# Nanobody variants against a Regulator of ribonuclease activity B domain-containing protein

The target was a Regulator of ribonuclease activity B domain-containing protein from Pseudomonadota.

Target sequence: MNARHTHDQDWPADADGDVFRRMQEDGFDFATPASIDFNVDFAEWPPSGELLSALAQRFNQVEVHEPDEYRGYISFIVSERVTYELVMSIQRLVSELAAPYGGICESWGVMQQP

Starting nanobody, numbered sequentially along the chain: EVQLVESGGGLVQPGGSLRLSCAASGFTISSYIMSWVRQAPGKGLEWIGRIWDDGGRRYNPSLKSLVTISRDNSKNTLYLQMNSLRAEDTATYYCARSDGHSFYIDYWGQGTTVTVSS

Predicted starting complex, target first:
């Protein structure tokens, strides 16, 4: 139920929805595009050149982070207004692309102010 | 009840080294993702690195050769070692906590200021 005196931002009861609720409580500006950081995590390294090319064609600032003290991963940036639907659709798309290579996209963040 | 208190900032000469500390209370740091983030005057925030609950570390690639994150679980304290400091490293340095579901920060420290000047 969307009460009259709450914001019209009622996200699903899941881990990503919880993040959006915290962002709202913190006064995050959802109306202004933000740099949204995504990580693609890999159990085995390295990812294929084909995956890297596919990501670079779709996303900006695709960076490869070699394993050393932790598993290797790929990061990329999406500059858009932050919505639950956007975050979930990107994570789904990228996870589908990465799955043949043992990759998954299930973590994201935005830069905050303290 | 959750608190993060940074210390160890101050004035340091170019080329010097400095170790920052972040004393955590109200939670066990080894159960969370812990981060260091900095903000130079007039600039946006720049993440430095993170240490996962299992001890794995990830660093901002542009800073990886200059910094090391560590923790001492017996003291519930996070550390940032910085080497080969330059004027551009002048900033306020923050310790931060994230849960295991995202790297959205749910608690910040007050910050400690590092000034690198000759």
């Amino acid at each position: 139920m969307n009460a009259r005196h709450t914001h019209d931002q009622d996200w699903p009861a899941d881990a990503d929805g919880d993040v959006f609720r915290r962002m709202q409580e913190d006064g995050f500006d959802f109306a202004t595009p933000a740099s949204i950081d995504f990580n693609v995590d890999f159990a085995e390294w390295p990812p294929s050149g084909e995956l890297l090319s596919a990501l670079a064609q779709r996303f900006n600032q695709v960076e490869v982070h070699e394993p050393d003290e932790y598993r290797g991963y790929i990061s990329f940036i999406v500059s858009e207004r932050v919505t639950y639907e956007l975050v979930m659709s990107i994570q789904r798309l990228v996870s589908e692309l990465a799955a043949p290579y043992g990759g998954i996209c299930e973590s994201w963040g935005v830069m905050q102010q303290p | 009840e959750v608190q993060l208190v940074e210390s160890g900032g101050g004035l340091v000469q170019p080329g010097g080294s400095l170790r920052l500390s972040c004393a955590a209370s109200g939670f066990t740091i080894s159960s969370y993702i812990m981060s260091w983030v900095r903000q130079a005057p007039g600039k946006g925030l720049e993440w430095i690195g993170r240490i996962w609950d299992d001890g794995g570390r990830r660093y901002n690639p542009s800073l990886k050769s200059l910094v090391t994150i560590s923790r001492d679980n017996s003291k519930n304290t996070l550390y940032l070692q910085m080497n080969s400091l330059r004027a551009e490293d002048t900033a306020t340095y923050y310790c931060a906590r994230s849960d295991g579901h995202s790297f959205y920060i749910d608690y910040w420290g007050q910050g400690t200021t590092v000034t690198v000047s000759s």

All structures and outcomes described here were predicted by computation, and none was measured in an experiment.

## Asp106→Ala

Asp106, in the binder's CDR3, had no stable contact with the target. Changing it to alanine gave a predicted gain, and this mutant became the parent, the design on which further changes were made. Ala106 only grazed target Arg22. Elsewhere, binder Asp54 gained packing and a hydrogen bond with target Tyr70, while binder Tyr104 lost its hydrogen bond to target Gln112. The benefit may have been indirect, through a shift in how the loops sat.

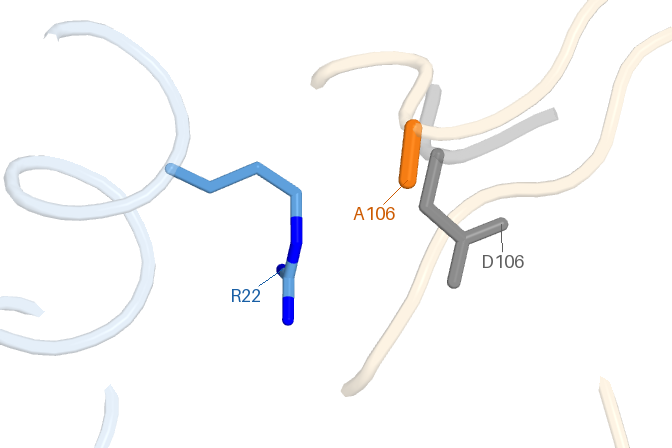
Asp106→Ala beside target Arg22, with the old side chain in gray, the new one in orange and the target in blue. Throughout, dashed lines are the polar contacts of just the one model drawn; a bond that most other predictions lack is treated as absent in the text.

## Ile105→Arg

Ile105 of CDR3 hydrogen-bonded through its backbone to target Gln112. Arginine was predicted to diminish binding sharply, and the parent was kept. The mutant could not be placed reliably on the target. A long, charged side chain may be a poor match for the nonpolar surface around target Met111.

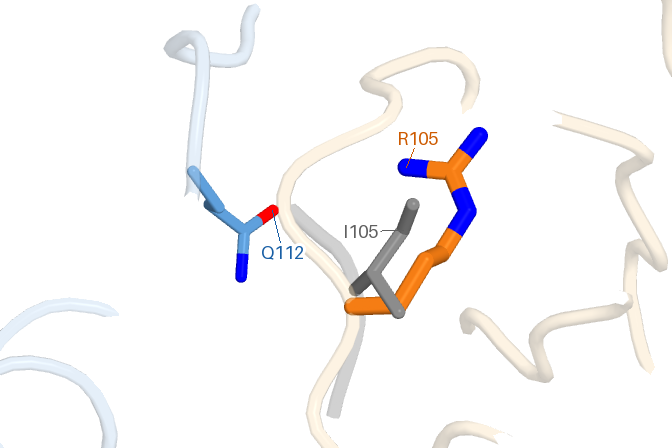
Ile105→Arg overlaid on the parent's pose, with target Gln112.

## Gly56→Pro

In CDR2, Gly56 lightly brushed target Glu69 and Tyr70. Proline was computed to be unfavorable and was not retained. It rested against target Tyr70, but binder Trp52 and Asp54 both lost their hold on that ring. The restricted backbone of proline probably reshaped the loop at its neighbors' expense.

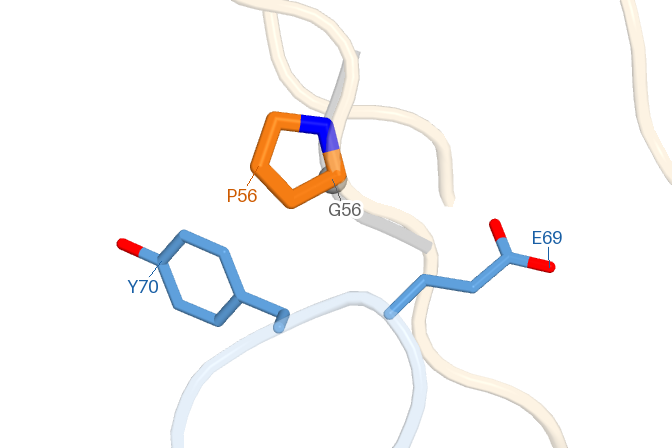
Gly56→Pro with target Glu69 and Tyr70.

## Trp52→Phe/Arg58→Asn

Both of these CDR2 residues lay against target Tyr70, and Arg58 also contacted target Tyr73 and formed a salt bridge with target Asp41. The pair produced a large predicted loss and was dropped. No dependable binding geometry emerged. Asparagine lacks the charge and reach of arginine, which offered a plausible cause, although this mutant alone could not separate the two changes.

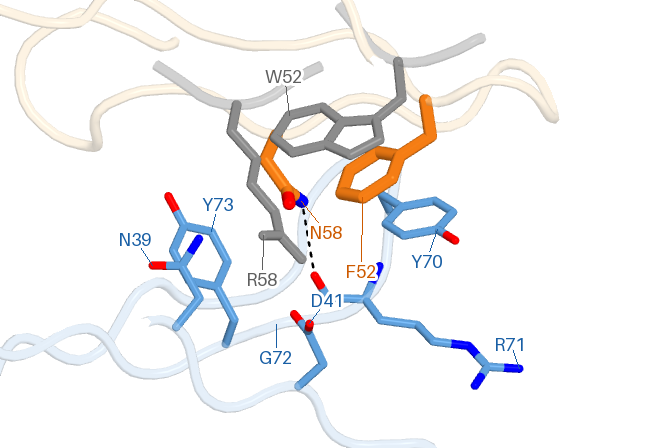
Trp52→Phe/Arg58→Asn with target residues including Asp41, Tyr70 and Tyr73.

## Phe103→Pro

Phe103 in CDR3 sat on target Asn39, Ser107, Trp108 and Gly109, and shared a main-chain hydrogen bond with that tryptophan. Proline was predicted to be very harmful, so the parent stood. The modelled complex was too uncertain to show contacts. Proline has neither an aromatic ring nor a backbone NH, so it may have disrupted both the packing and the main-chain pairing.

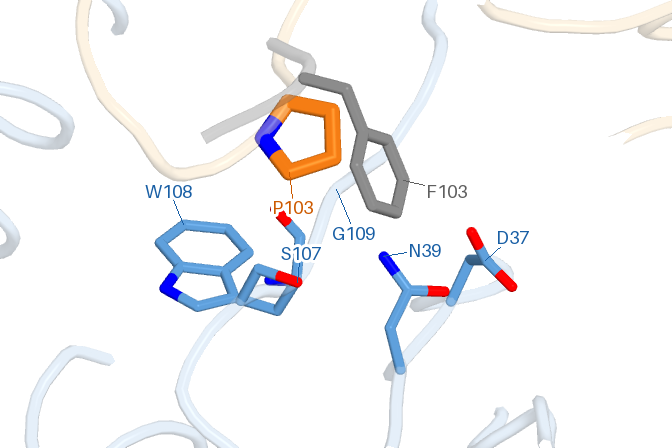
Phe103→Pro with target Asp37, Asn39, Ser107, Trp108 and Gly109.

## Arg58→Tyr/Ile105→Pro

Binder Arg58 paired with target Asp41 and leaned on target Tyr70 and Tyr73, while the backbone of binder Ile105 bonded to target Gln112. Together the changes were predicted to diminish binding, and neither was carried forward. Tyr58 still touched Tyr73 but replaced the salt bridge with a hydrogen bond. Pro105 lost the backbone bond and just reached target Val110. The binder's framework gained packing on target Met111, but its Trp52 and Asp54 lost interactions with target Tyr70. Either change could have been responsible.

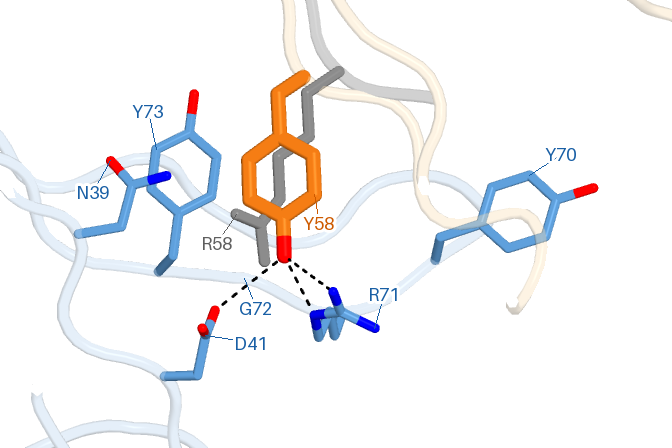
Arg58→Tyr with target residues including Asp41, Tyr70 and Tyr73.

## Trp52→Phe

Binder Trp52, which lay against target Tyr70, was next changed alone. Phenylalanine was predicted to boost binding, and the mutant became the parent. The smaller ring kept the Tyr70 contact, and binder Arg58 added a hydrogen bond to the backbone of target Arg71, perhaps because it had more room to settle. This pointed to Arg58→Asn as the likely source of the loss in Trp52→Phe/Arg58→Asn.

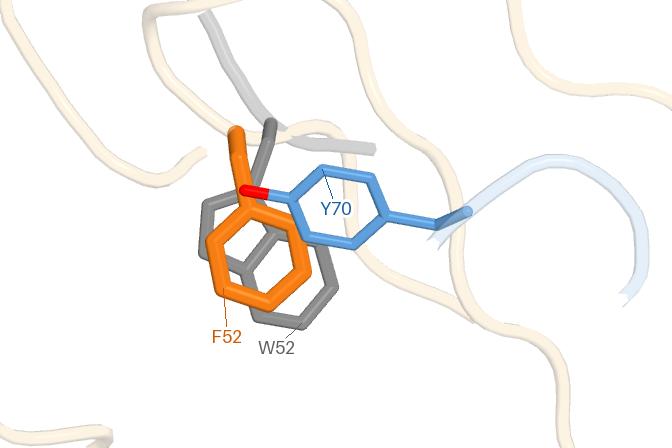
Trp52→Phe beside target Tyr70.

## Ser102→Val/Tyr104→Met

In CDR3, Ser102 touched target Val19 and Trp108. Its neighbor Tyr104 contacted target Val19, Met23, Val110 and Gln112 and hydrogen-bonded to target Asp26. The result was a predicted loss, leaving the parent in place. Val102 kept the serine's partners, whereas Met104 retained only Val110. Binder Asp99 gained a salt bridge with target Arg22, but binder Ile105 lost its backbone bond to target Gln112. The contacts suggested that removing the tyrosine was the greater cost, though the changes were not separated.

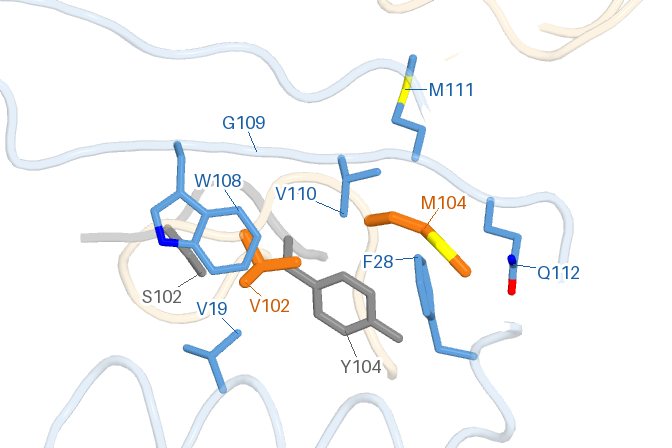
Ser102→Val/Tyr104→Met with target residues including Val19, Trp108, Val110 and Gln112.

## Gly56→Val/Phe103→His

Binder Gly56 skimmed target Glu69 and Tyr70, and binder Phe103 covered target Asn39 and the stretch from Ser107 to Gly109. This combination was computed to be strongly unfavorable and was set aside. Its position on the target was unresolved. Histidine is smaller and more polar than phenylalanine, and valine allows fewer backbone shapes than glycine, so both changes may have contributed.

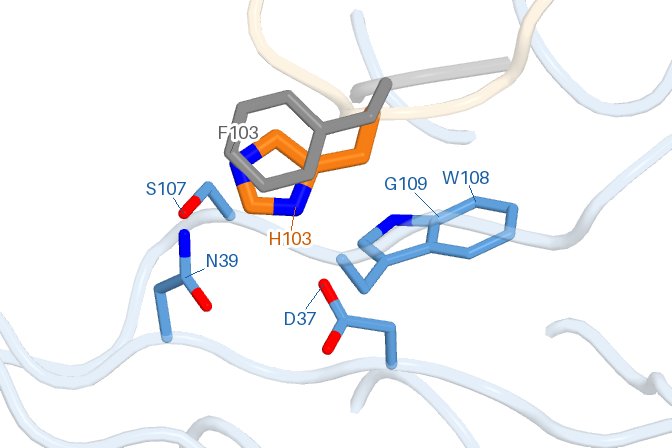
Phe103→His with target Asp37, Asn39, Ser107, Trp108 and Gly109.

## Ile105→Leu

Binder Ile105 still made its backbone hydrogen bond to target Gln112. Leucine was predicted to be helpful and was carried forward. Leu105 had no persistent target contact in this model. In the binder's framework, Trp47 gained packing on target Met111, while Leu45 and Tyr94 lost touch with target Pro114. These contacts did not clearly explain the gain.

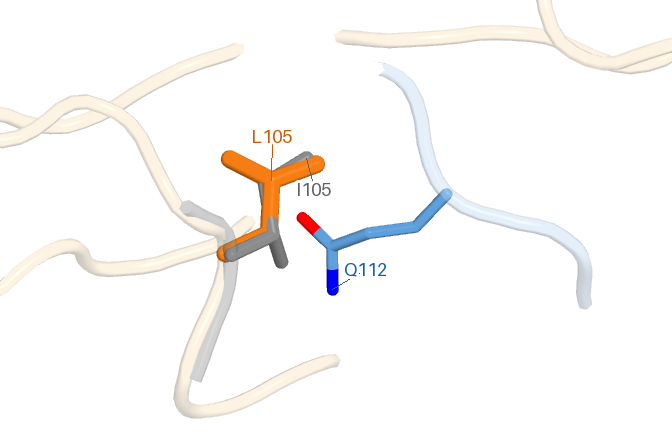
Ile105→Leu beside target Gln112.

## Tyr104→Ile

Binder Tyr104 lay along the target helix at Val19, Met23 and Asp26, with a hydrogen bond to the aspartate. A large predicted loss followed the change to isoleucine, so tyrosine stayed. There was no trustworthy complex to inspect. As with methionine earlier, hydrophobic character alone seemed insufficient, probably because the site favors a flat ring with a hydroxyl that reaches Asp26.

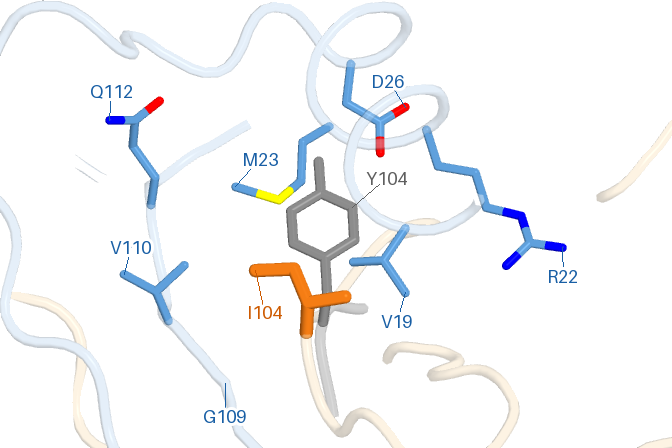
Tyr104→Ile with target residues including Val19, Arg22, Met23 and Asp26.

## Arg58→Gly

Binder Arg58 now engaged the target through the Asp41 salt bridge, packing on Tyr70 and Tyr73, and a hydrogen bond to the Arg71 backbone. Glycine was predicted to diminish binding greatly and was discarded. The mutant had no well-defined placement. Removing the side chain presumably took away all of these interactions at once.

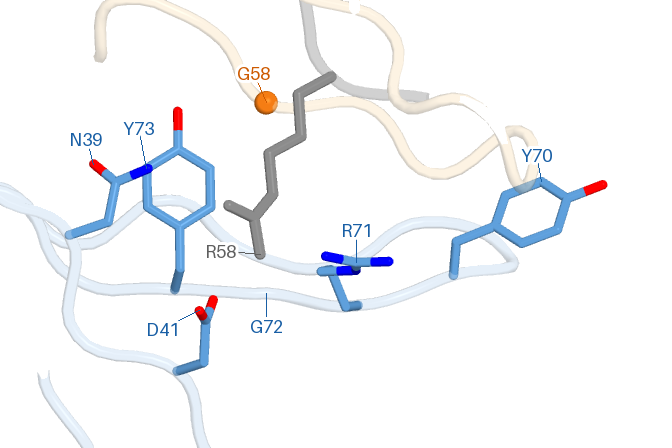
Arg58→Gly with target residues including Asp41, Tyr70, Arg71 and Tyr73.

## Asp99→Glu/Tyr107→Asp

In CDR3, Asp99 made no lasting target contact, while Tyr107 packed against target Arg22 and hydrogen-bonded to it. The double change was computed to be favorable and gave the new parent. Both new residues formed salt bridges with Arg22, and Glu99 also packed against it and target Val19. The extra methylene of glutamate probably helped it reach, but the credit could not be divided between the changes. Binder Arg97 now lay close to the like charge of target Arg22.

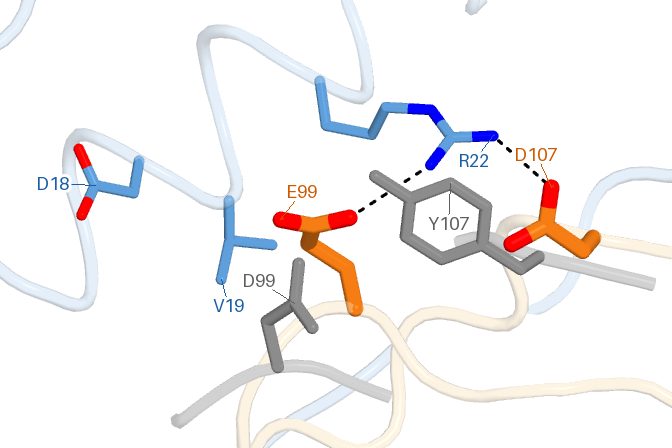
Asp99→Glu/Tyr107→Asp with target Asp18, Val19 and Arg22.

## Arg58→Tyr

Binder Arg58, still in contact with target Asp41, Tyr70, Arg71 and Tyr73, was changed to tyrosine on its own. This was predicted to be harmful, and arginine was retained. Tyr58 packed against both target tyrosines and hydrogen-bonded to Asp41, but the salt bridge and the Arg71 bond were gone. Binder Arg57 also lost its main-chain bond to target Glu69. A neutral ring apparently replaced the packing of arginine without making up for its charge.

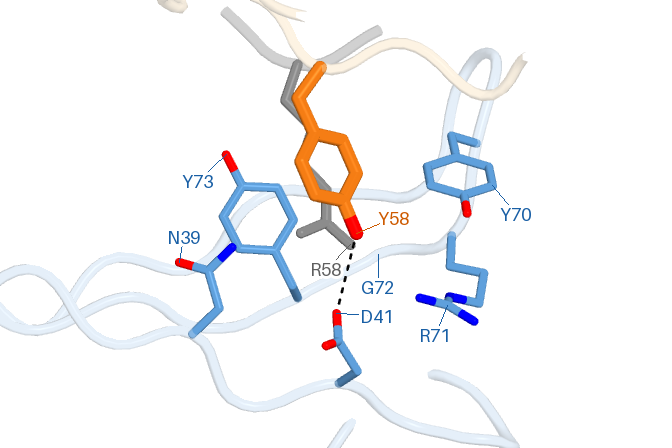
Arg58→Tyr with target Asn39, Asp41 and Tyr70 through Tyr73.

## Arg58→Val/Leu105→Tyr

Binder Arg58 held the same partners around target Asp41, and in this parent Leu105 rested on target Met111. The mutant showed a large predicted loss and was not kept. Val58 touched target Tyr70 and Tyr73 but made no polar bonds. Tyr105 left Met111 for target Gln112, making both packing and a backbone hydrogen bond there. Binder Asp54 lost its hydrogen bond to target Tyr70. The missing salt bridge fitted the other results at position 58, though the bulkier Tyr105 may have added to the cost.

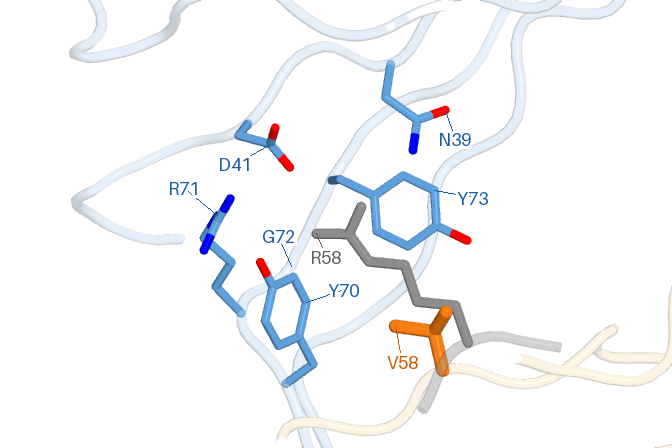
Arg58→Val with target residues including Asp41, Tyr70 and Tyr73.

## Arg97→Leu

Arg97, at the base of CDR3, placed its positive charge near target Arg22. Leucine was predicted to be harmless but of no clear benefit, so the parent was unchanged. Leu97 made no consistent contact with the target. Any repulsion between the arginines may have been minor, perhaps because binder Glu99 and Asp107 already offset it.

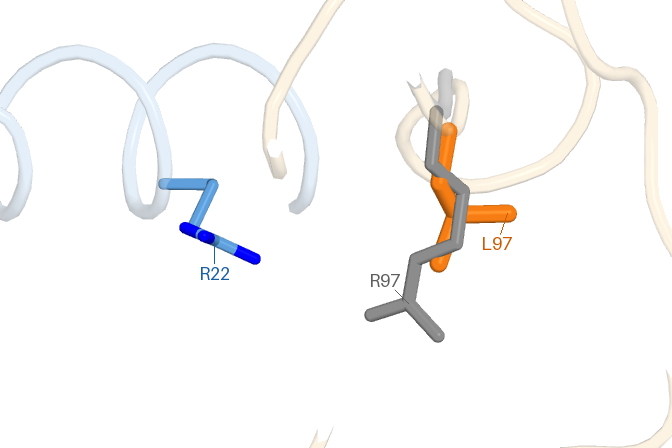
Arg97→Leu beside target Arg22.

## Trp52→Phe/Asp99→Glu/Ile105→Leu/Asp106→Ala/Tyr107→Asp

The best design overall combined these five changes. It showed a large predicted gain over the starting nanobody, and its interface was modelled with confidence.

Final sequence: EVQLVESGGGLVQPGGSLRLSCAASGFTISSYIMSWVRQAPGKGLEWIGRIFDDGGRRYNPSLKSLVTISRDNSKNTLYLQMNSLRAEDTATYYCARSEGHSFYLADWGQGTTVTVSS

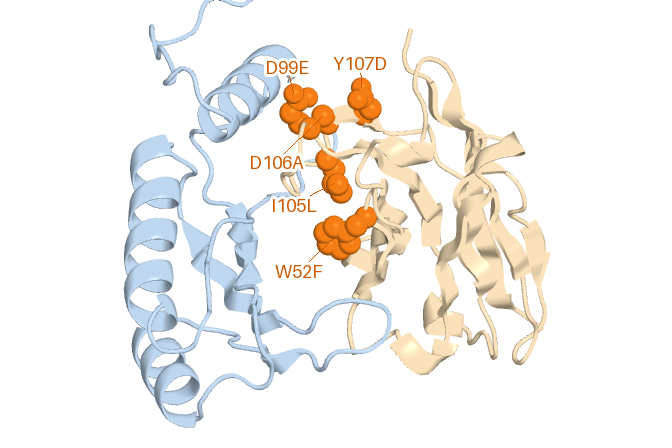
The whole final complex, with the target in pale blue, the binder in pale orange and the side chains that differ from the start as orange spheres.

## What the predictions favored

Binder positions 58, 103 and 104 appeared to carry the interface. At 58 the predictions favored arginine, which paired with target Asp41 while lying against target Tyr70 and Tyr73. At 103 they favored phenylalanine, with its ring on the surface around target Asn39 and its backbone bonded to target Trp108. At 104 they favored tyrosine, which combined nonpolar packing with a hydrogen bond to target Asp26.

Around these anchors, the preferred binder had phenylalanine at 52 against target Tyr70, leucine at 105 near target Met111, alanine in place of aspartate at 106, and an acidic pair at 99 and 107 facing target Arg22. Its framework residues Val37, Leu45 and Trp47 gave target Met111 further nonpolar cover, and position 97 accepted either arginine or leucine.

The predictions argued against removing the charge at 58, giving up the phenyl ring at 103 or the phenol at 104, and placing arginine at 105. Every mutant that replaced binder Gly56 or put proline into a binding loop also gave a predicted loss, although some of these carried a second change.